The target is a sulfurtransferase of the TusA family, from Alphaproteobacteria. The site takes in an exposed strand, the loop leading into it, and neighboring strands and helix. Our binder is a nanobody, numbered sequentially along its chain. All structures and binding outcomes here are computer predictions, not measurements.

Target sequence: MHSTTPRQDSTVPDFHLDITDQVCPLTFVRTKLVIERMAPGQVVEVRLKGAEPLENVPRSVKEFGHSVLSLEAEGPSNGPNDIHILLIRKEKA

Starting nanobody, our first working design: QVQLQESGGGLVQAGGSLRLSCAASGRTSSVYRMGWFRQAPGTEREFVAAIRVISGRAYYADSVKGRFTISIDKAKNTVYLQMNSLKPEDTAVYYCAALTSYEGPITYDYWGQGTQVTVSS

Folding the sequences together gives this model.
């Protein structure tokens, strides 16, 4: 038996988006379009990779007034070319 | 296309435990998320638990949190639902679901036929 930290409850996403095969600006554009379909308070789970999207998408989302809840590697490695999961909550206005 | 086969349902006394299994076959490399839903007669199907295939990150409905655990055996393409401290309110047909699309509202693409769980008092 291995001792592991209990997994904290994750926010259950309402929407999802995979942009791992996209480059900017489509990474940002597709993220914005999904958020526009959401109601305030809803969460989208975005799967992305690459140094540029990993920096630009969270920054752009915040600039438009939405919250970044987390950005974490999907697997065991955490380099810029590894896939990450970004959770975004749509805020009012 | 993906095929899902549930097993492990049955009759159990309140306070007991059951373990459901869902074996996936077909184009399983495209499966992003797997989950469990349930439906009692006269009610709408409700979310129970889900897991992201690659990372193992799990999500639970509030009604089952702390009692149910979802897990995955990637080598067997099989998802499990360990159900502890069962209550009569957990009585339902339990459906396995798989998600292969990855844009828009989370809407599961593939469904099993369901397995009955009955919890008697």

Q: Would I regret ordering p.Tyr59Leu with p.Gly104Arg?

A: Probably; predicted binding gets far worse. In the working design, CDR2's Tyr59 hydrogen-bonds to target Glu45, and CDR3's Gly104 pairs backbone to backbone with target His16. The variant has no reliable placement, and this pair alone can't tell us which mutation is responsible.

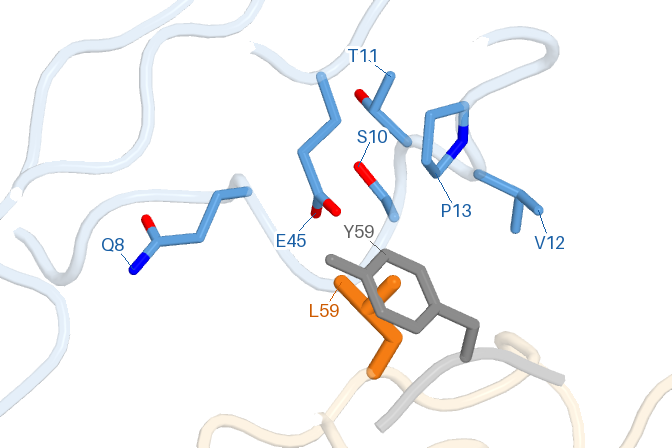
p.Tyr59Leu near target Val12, Pro13 and Glu45, with the old side chain gray, the new one orange and target residues blue. Each close-up shows one of several predicted models, with close polar atoms joined by dashes; the discussion ignores those that don't recur across predictions.

Q: Does p.Tyr59Leu alone retain, exceed or fall short of the working design's binding?

A: It roughly retains it, in the model. Leucine keeps the contact with target Pro13 but loses Ser10, Val12 and the Glu45 hydrogen bond. The binder moves, and its Glu103 picks up target Val34, perhaps compensating. This points to p.Gly104Arg as the likely trouble before. We keep Tyr59.

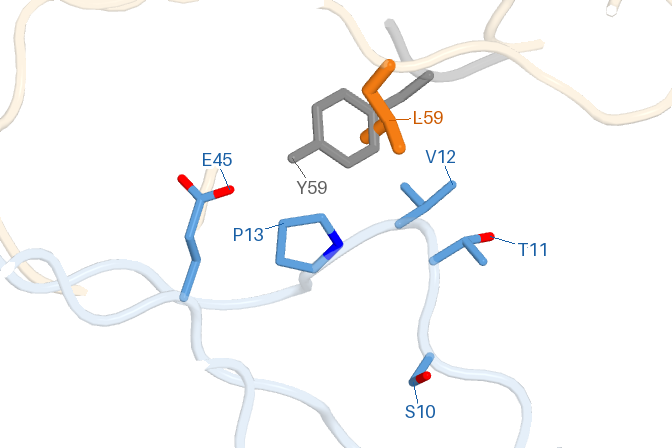
p.Tyr59Leu beside target Ser10, Val12, Pro13 and Glu45.

Q: Which way, if any, does p.Pro105Val move binding?

A: Downward, by prediction. Both side chains rest against target Phe15, but binder Glu103 loses its contact with target Leu17. Proline's rigid ring may hold CDR3 in a shape that valine cannot.

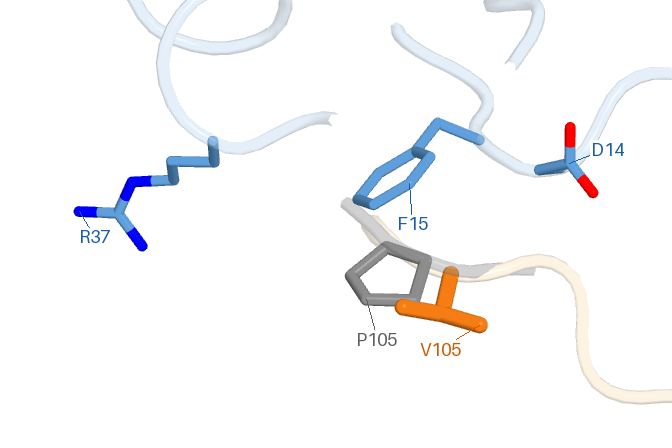
p.Pro105Val with target Asp14, Phe15 and Arg37.

Q: What happens to binding if we go with p.Gly104Pro?

A: It is predicted to weaken drastically, with no dependable docking. Proline lacks a backbone NH and restricts the chain's angles, either of which could break the pairing glycine makes with target His16.

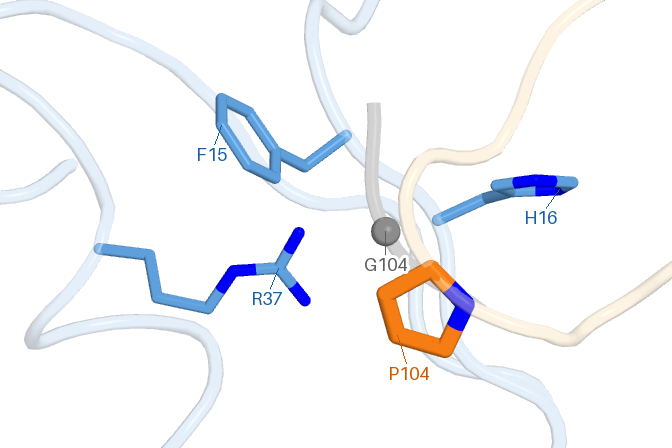
p.Gly104Pro laid onto the earlier design's pose, near target Phe15, His16 and Arg37.

Q: Is p.Ile106Gly an order I'd regret?

A: Probably; computed binding falls steeply, and no convincing complex forms. Ile106 in CDR3 lies against the target from Pro13 through His16 and pairs with Asp14's backbone. Glycine removes the hydrophobic side chain and loosens the loop, plausibly costing it an anchor.

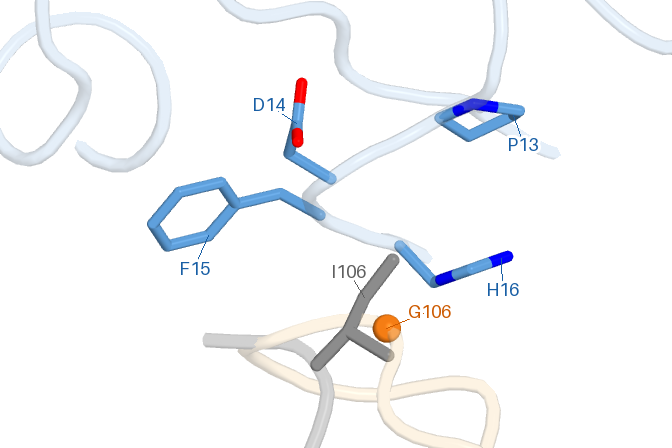
p.Ile106Gly against target Pro13 through His16.

Q: Does p.Ser101Arg match, beat or trail the working design?

A: It about matches it in predicted binding. This CDR3 position hydrogen-bonds to target His16 through its backbone, which arginine does equally well. The longer side chain adds no contact, so Ser101 stays.

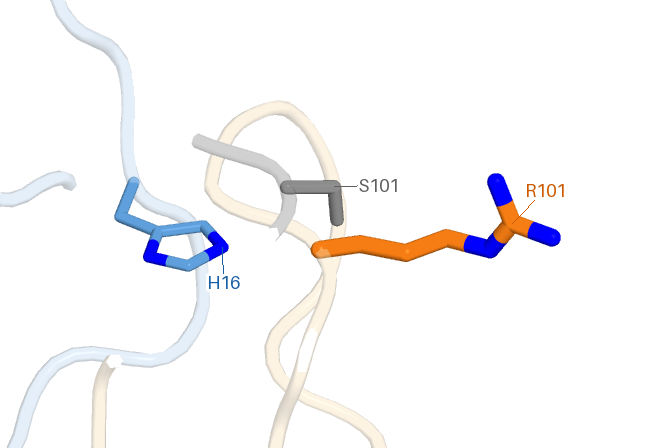
p.Ser101Arg beside target His16.

Q: In what direction would p.Ile106Lys move binding?

A: Sharply downward, the model says, and it cannot place the binder with confidence. Lysine offers length, but its flexible, charged side chain seems a poor substitute for branched, greasy isoleucine against target Pro13 and Phe15.

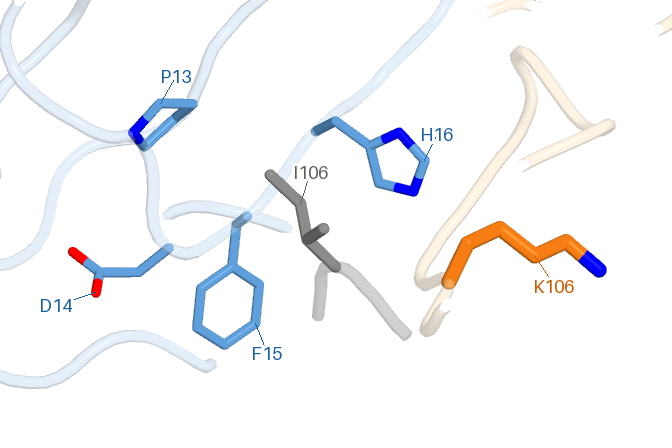
p.Ile106Lys laid onto the earlier design's pose, by target Pro13 through His16.

Q: What happens with p.Arg57Val?

A: Nothing really; predicted binding is roughly unchanged. Arg57 in CDR2 makes a salt bridge to target Glu72 and a hydrogen bond to Ser10, while valine holds no lasting contact. Such polar links may earn little when water competes for them. We keep Arg57.

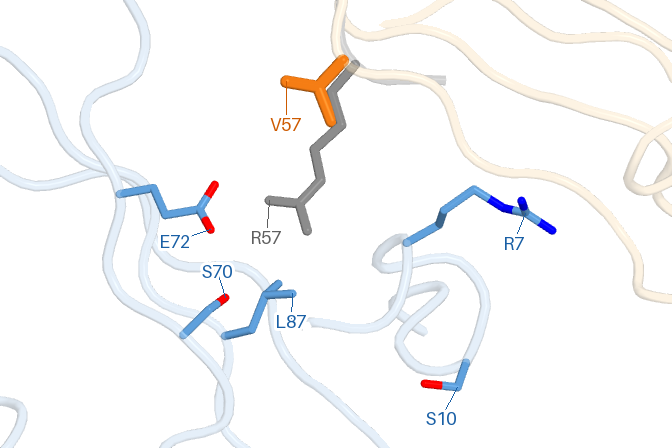
p.Arg57Val near target Ser10, Glu72 and Leu87.

Q: Would I regret ordering p.Leu99Asn?

A: No, it improves predicted binding. Leu99 in CDR3 leans on target His16. Asparagine only grazes it, but binder Arg33 gains a hydrogen bond to that histidine, so the smaller, polar residue may help by making room for a neighbor. This becomes the working design.

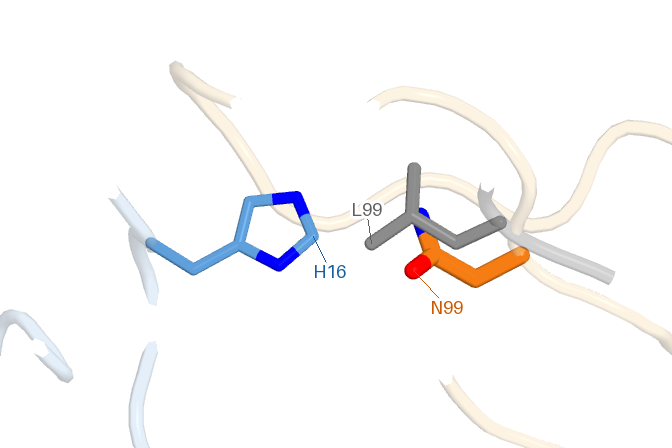
p.Leu99Asn next to target His16.

Q: Does p.Tyr59Lys with p.Tyr102His retain, exceed or fall short of that binding?

A: It falls short, by prediction. Lys59 keeps target Val12 but gives up Thr11, Pro13 and the Glu45 hydrogen bond. In CDR3, Tyr102 brushes target His16, Leu17 and Asp18, whereas histidine brushes only His16. Either loss could contribute.

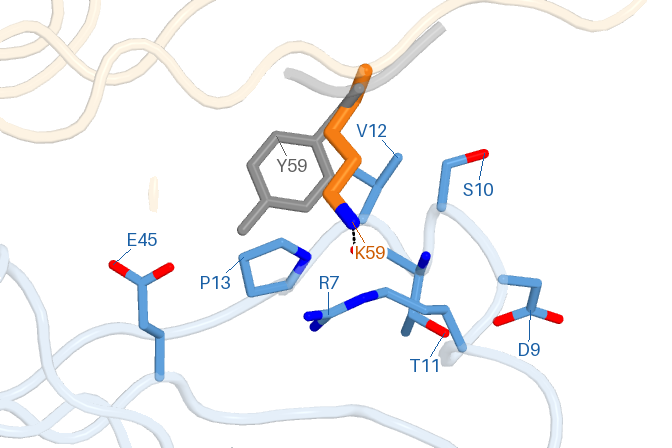
p.Tyr59Lys near target Thr11, Val12, Pro13 and Glu45.

Q: Which way does p.Tyr32Arg with p.Gly104Ser move binding?

A: In the model, it stays about put. Arg32 in CDR1 hydrogen-bonds to target His16, where tyrosine had no regular partner. Ser104 still bonds to His16's backbone and adds target Phe15 and Arg37. The binder resettles, however, and among other exchanges its Ser101 loses the bond to His16. A small side chain seems tolerable at 104, at least in this pairing. Neither mutation is kept.

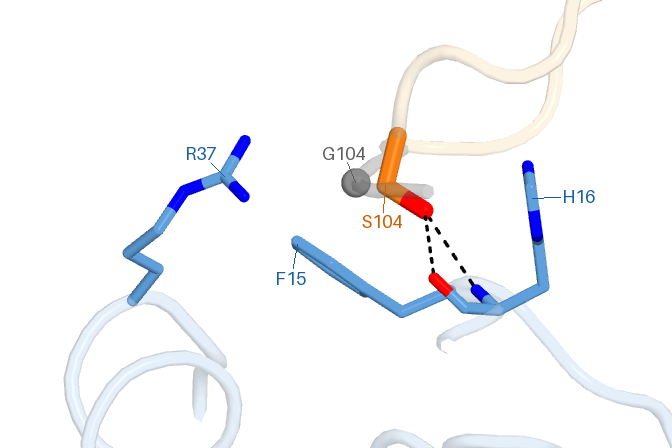
p.Gly104Ser with target Phe15, His16 and Arg37.

Q: What happens if we combine p.Arg52Asn and p.Ile106Gly?

A: Predicted binding gets much weaker, with no trustworthy placement. Asparagine cannot make the salt bridge between CDR2's Arg52 and target Glu45. But p.Ile106Gly was already very damaging alone, so we learn little about position 52.

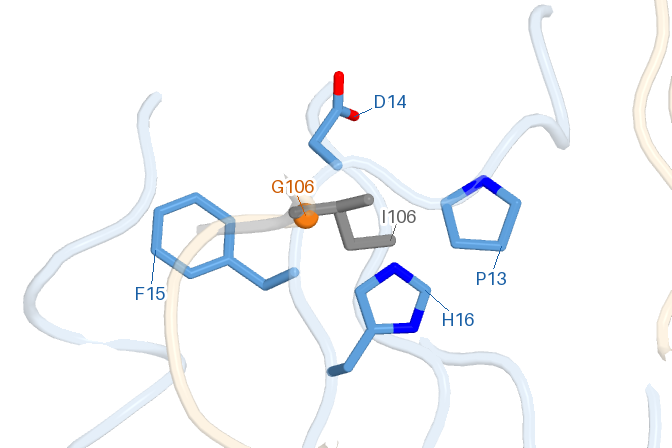
p.Ile106Gly beside target Pro13 through His16.

Q: Would I regret ordering p.Glu103Trp with p.Ile106His?

A: Probably; modelled binding is far worse and the docking uncertain. Glu103 touches target Leu17 and forms a salt bridge with Arg30 on the helix. Tryptophan gives up that charge, while histidine puts a polar ring in isoleucine's place. The pair doesn't separate their effects.

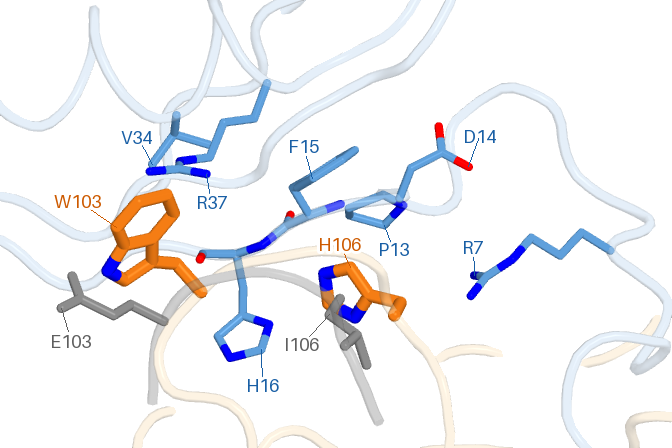
p.Ile106His and p.Glu103Trp near target Pro13 through His16, Val34 and Arg37.

Q: Does p.Ile106His alone match, beat or trail the working design?

A: It trails far behind in predicted binding. Histidine keeps the backbone pairing with target Asp14 and adds hydrogen bonds to Pro13's backbone and His16, but loses Phe15. Binder Tyr32 gains target Arg47, while binder Tyr59 and Ser101 lose their bonds to Glu45 and His16. New polar bonds apparently cannot replace isoleucine's hydrophobic fit.

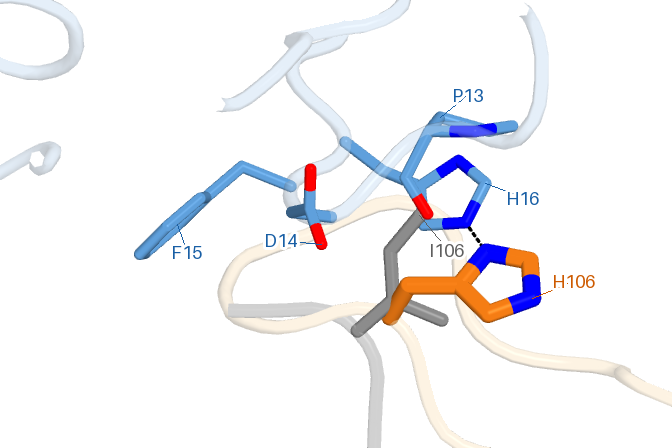
p.Ile106His against target Pro13 through His16.

Q: In what direction would p.Val53Trp move binding?

A: Upward, by prediction. Neither residue at this CDR2 position keeps a hold on the target, and neighboring Ile54 actually loses its contact with target Glu74. The contacts don't explain the gain. This variant becomes the working design.

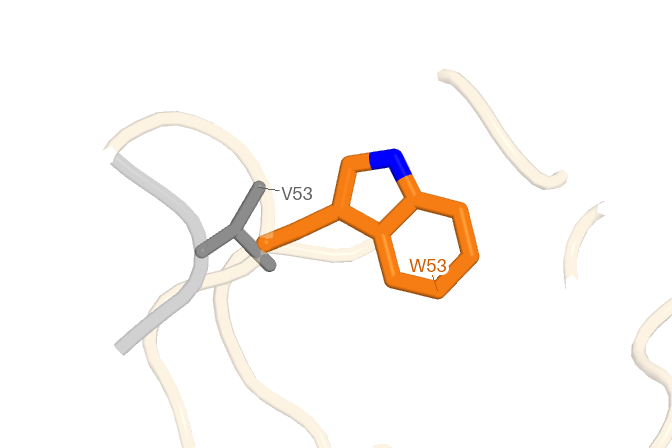
p.Val53Trp, with no target residue close enough to draw.

Q: What happens if we go with p.Ile54Asp and p.Thr100Leu?

A: Predicted binding improves. Neither old residue has a consistent target contact, nor does Leu100 in CDR3, and Asp54 sits near target Glu74, a charge pairing that should repel. Elsewhere, binder Tyr59 nestles against target Glu45 and Leu87, and binder Tyr102 against His16, while binder Arg33, Ser101 and Glu103 lose hydrogen bonds to His16. Closer aromatic packing may outweigh those losses, though neither mutation can be credited alone. Both join the working design.

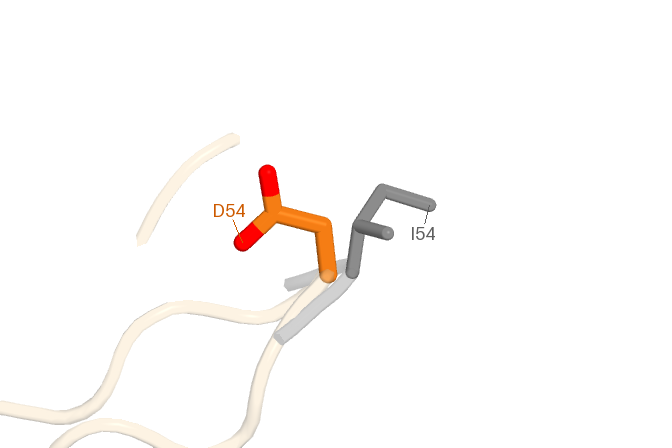
p.Ile54Asp, with no target residue near enough to show.

Q: Is p.Glu103Phe with p.Ile106Lys an order I'd regret?

A: Probably; computed binding drops steeply, leaving no credible arrangement. Phenylalanine cannot reproduce Glu103's salt bridge to target Arg30 or its hydrogen bond to Asp18's backbone. Still, Lys106 caused a similar drop alone and could account for this one.

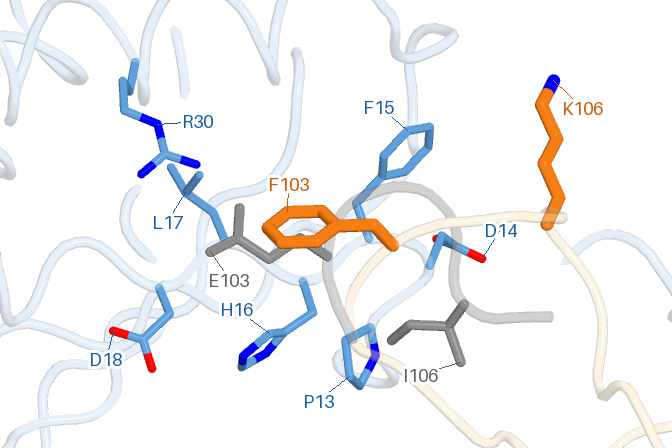
p.Ile106Lys and p.Glu103Phe laid onto the earlier design's pose, near target Pro13 through Asp18 and Arg30.

Q: Does p.Tyr102Thr with p.Pro105Thr retain, exceed or fall short of the working design's binding?

A: It falls short in the model. Tyr102 covers target His16 and Asp18 and hydrogen-bonds to the latter, whereas threonine only skims His16. Thr105 still meets target Phe15 but lacks proline's rigidity. New links from binder Tyr32 to target His16 and binder Arg52 to target Glu74 don't make up the difference, and either mutation could be responsible.

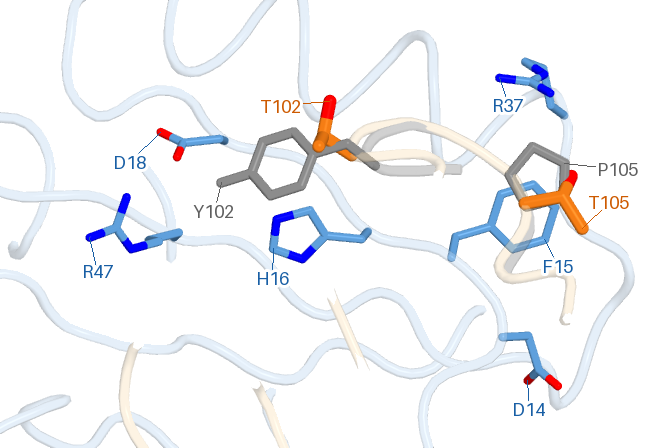
p.Tyr102Thr and p.Pro105Thr near target Phe15, His16 and Asp18.

The best design carries p.Val53Trp, p.Ile54Asp, p.Leu99Asn and p.Thr100Leu. It is predicted to bind far better than the start, with a confidently modelled interface.

Final sequence: QVQLQESGGGLVQAGGSLRLSCAASGRTSSVYRMGWFRQAPGTEREFVAAIRWDSGRAYYADSVKGRFTISIDKAKNTVYLQMNSLKPEDTAVYYCAANLSYEGPITYDYWGQGTQVTVSS

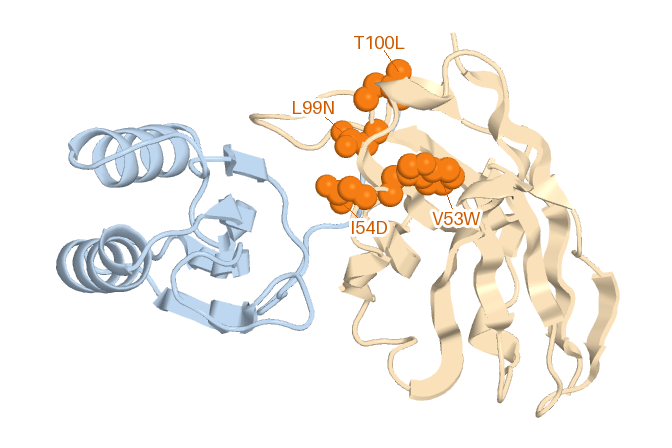
The final complex, target pale blue and binder pale orange, with side chains that differ from the start as orange spheres.

So what does this target want? The predictions favor a CDR3 lying along target Pro13 through Asp18, with backbone bonds from binder Ile106 to Asp14 and Gly104 to His16. Keep the hydrophobic isoleucine at 106, avoiding glycine, lysine and histidine. Keep 104 small, avoiding proline and probably arginine, and keep rigid Pro105 against target Phe15. Aromatic Tyr102 and acidic Glu103, facing target Asp18 and Arg30, look worth preserving, though both were only changed alongside other mutations.

Around that core, binder Arg33 and Arg52 supply positive charge to target Glu45, and Tyr59 spans target Val12, Pro13, Glu45 and Leu87. Leucine at 59, valine at 57 and arginine at 101 each make little predicted difference. The gains come from positions with little direct contact in the final design, so the predictions favor leaving the CDR3 core intact and tuning its surroundings: Asn99, Trp53, and Asp54 together with Leu100.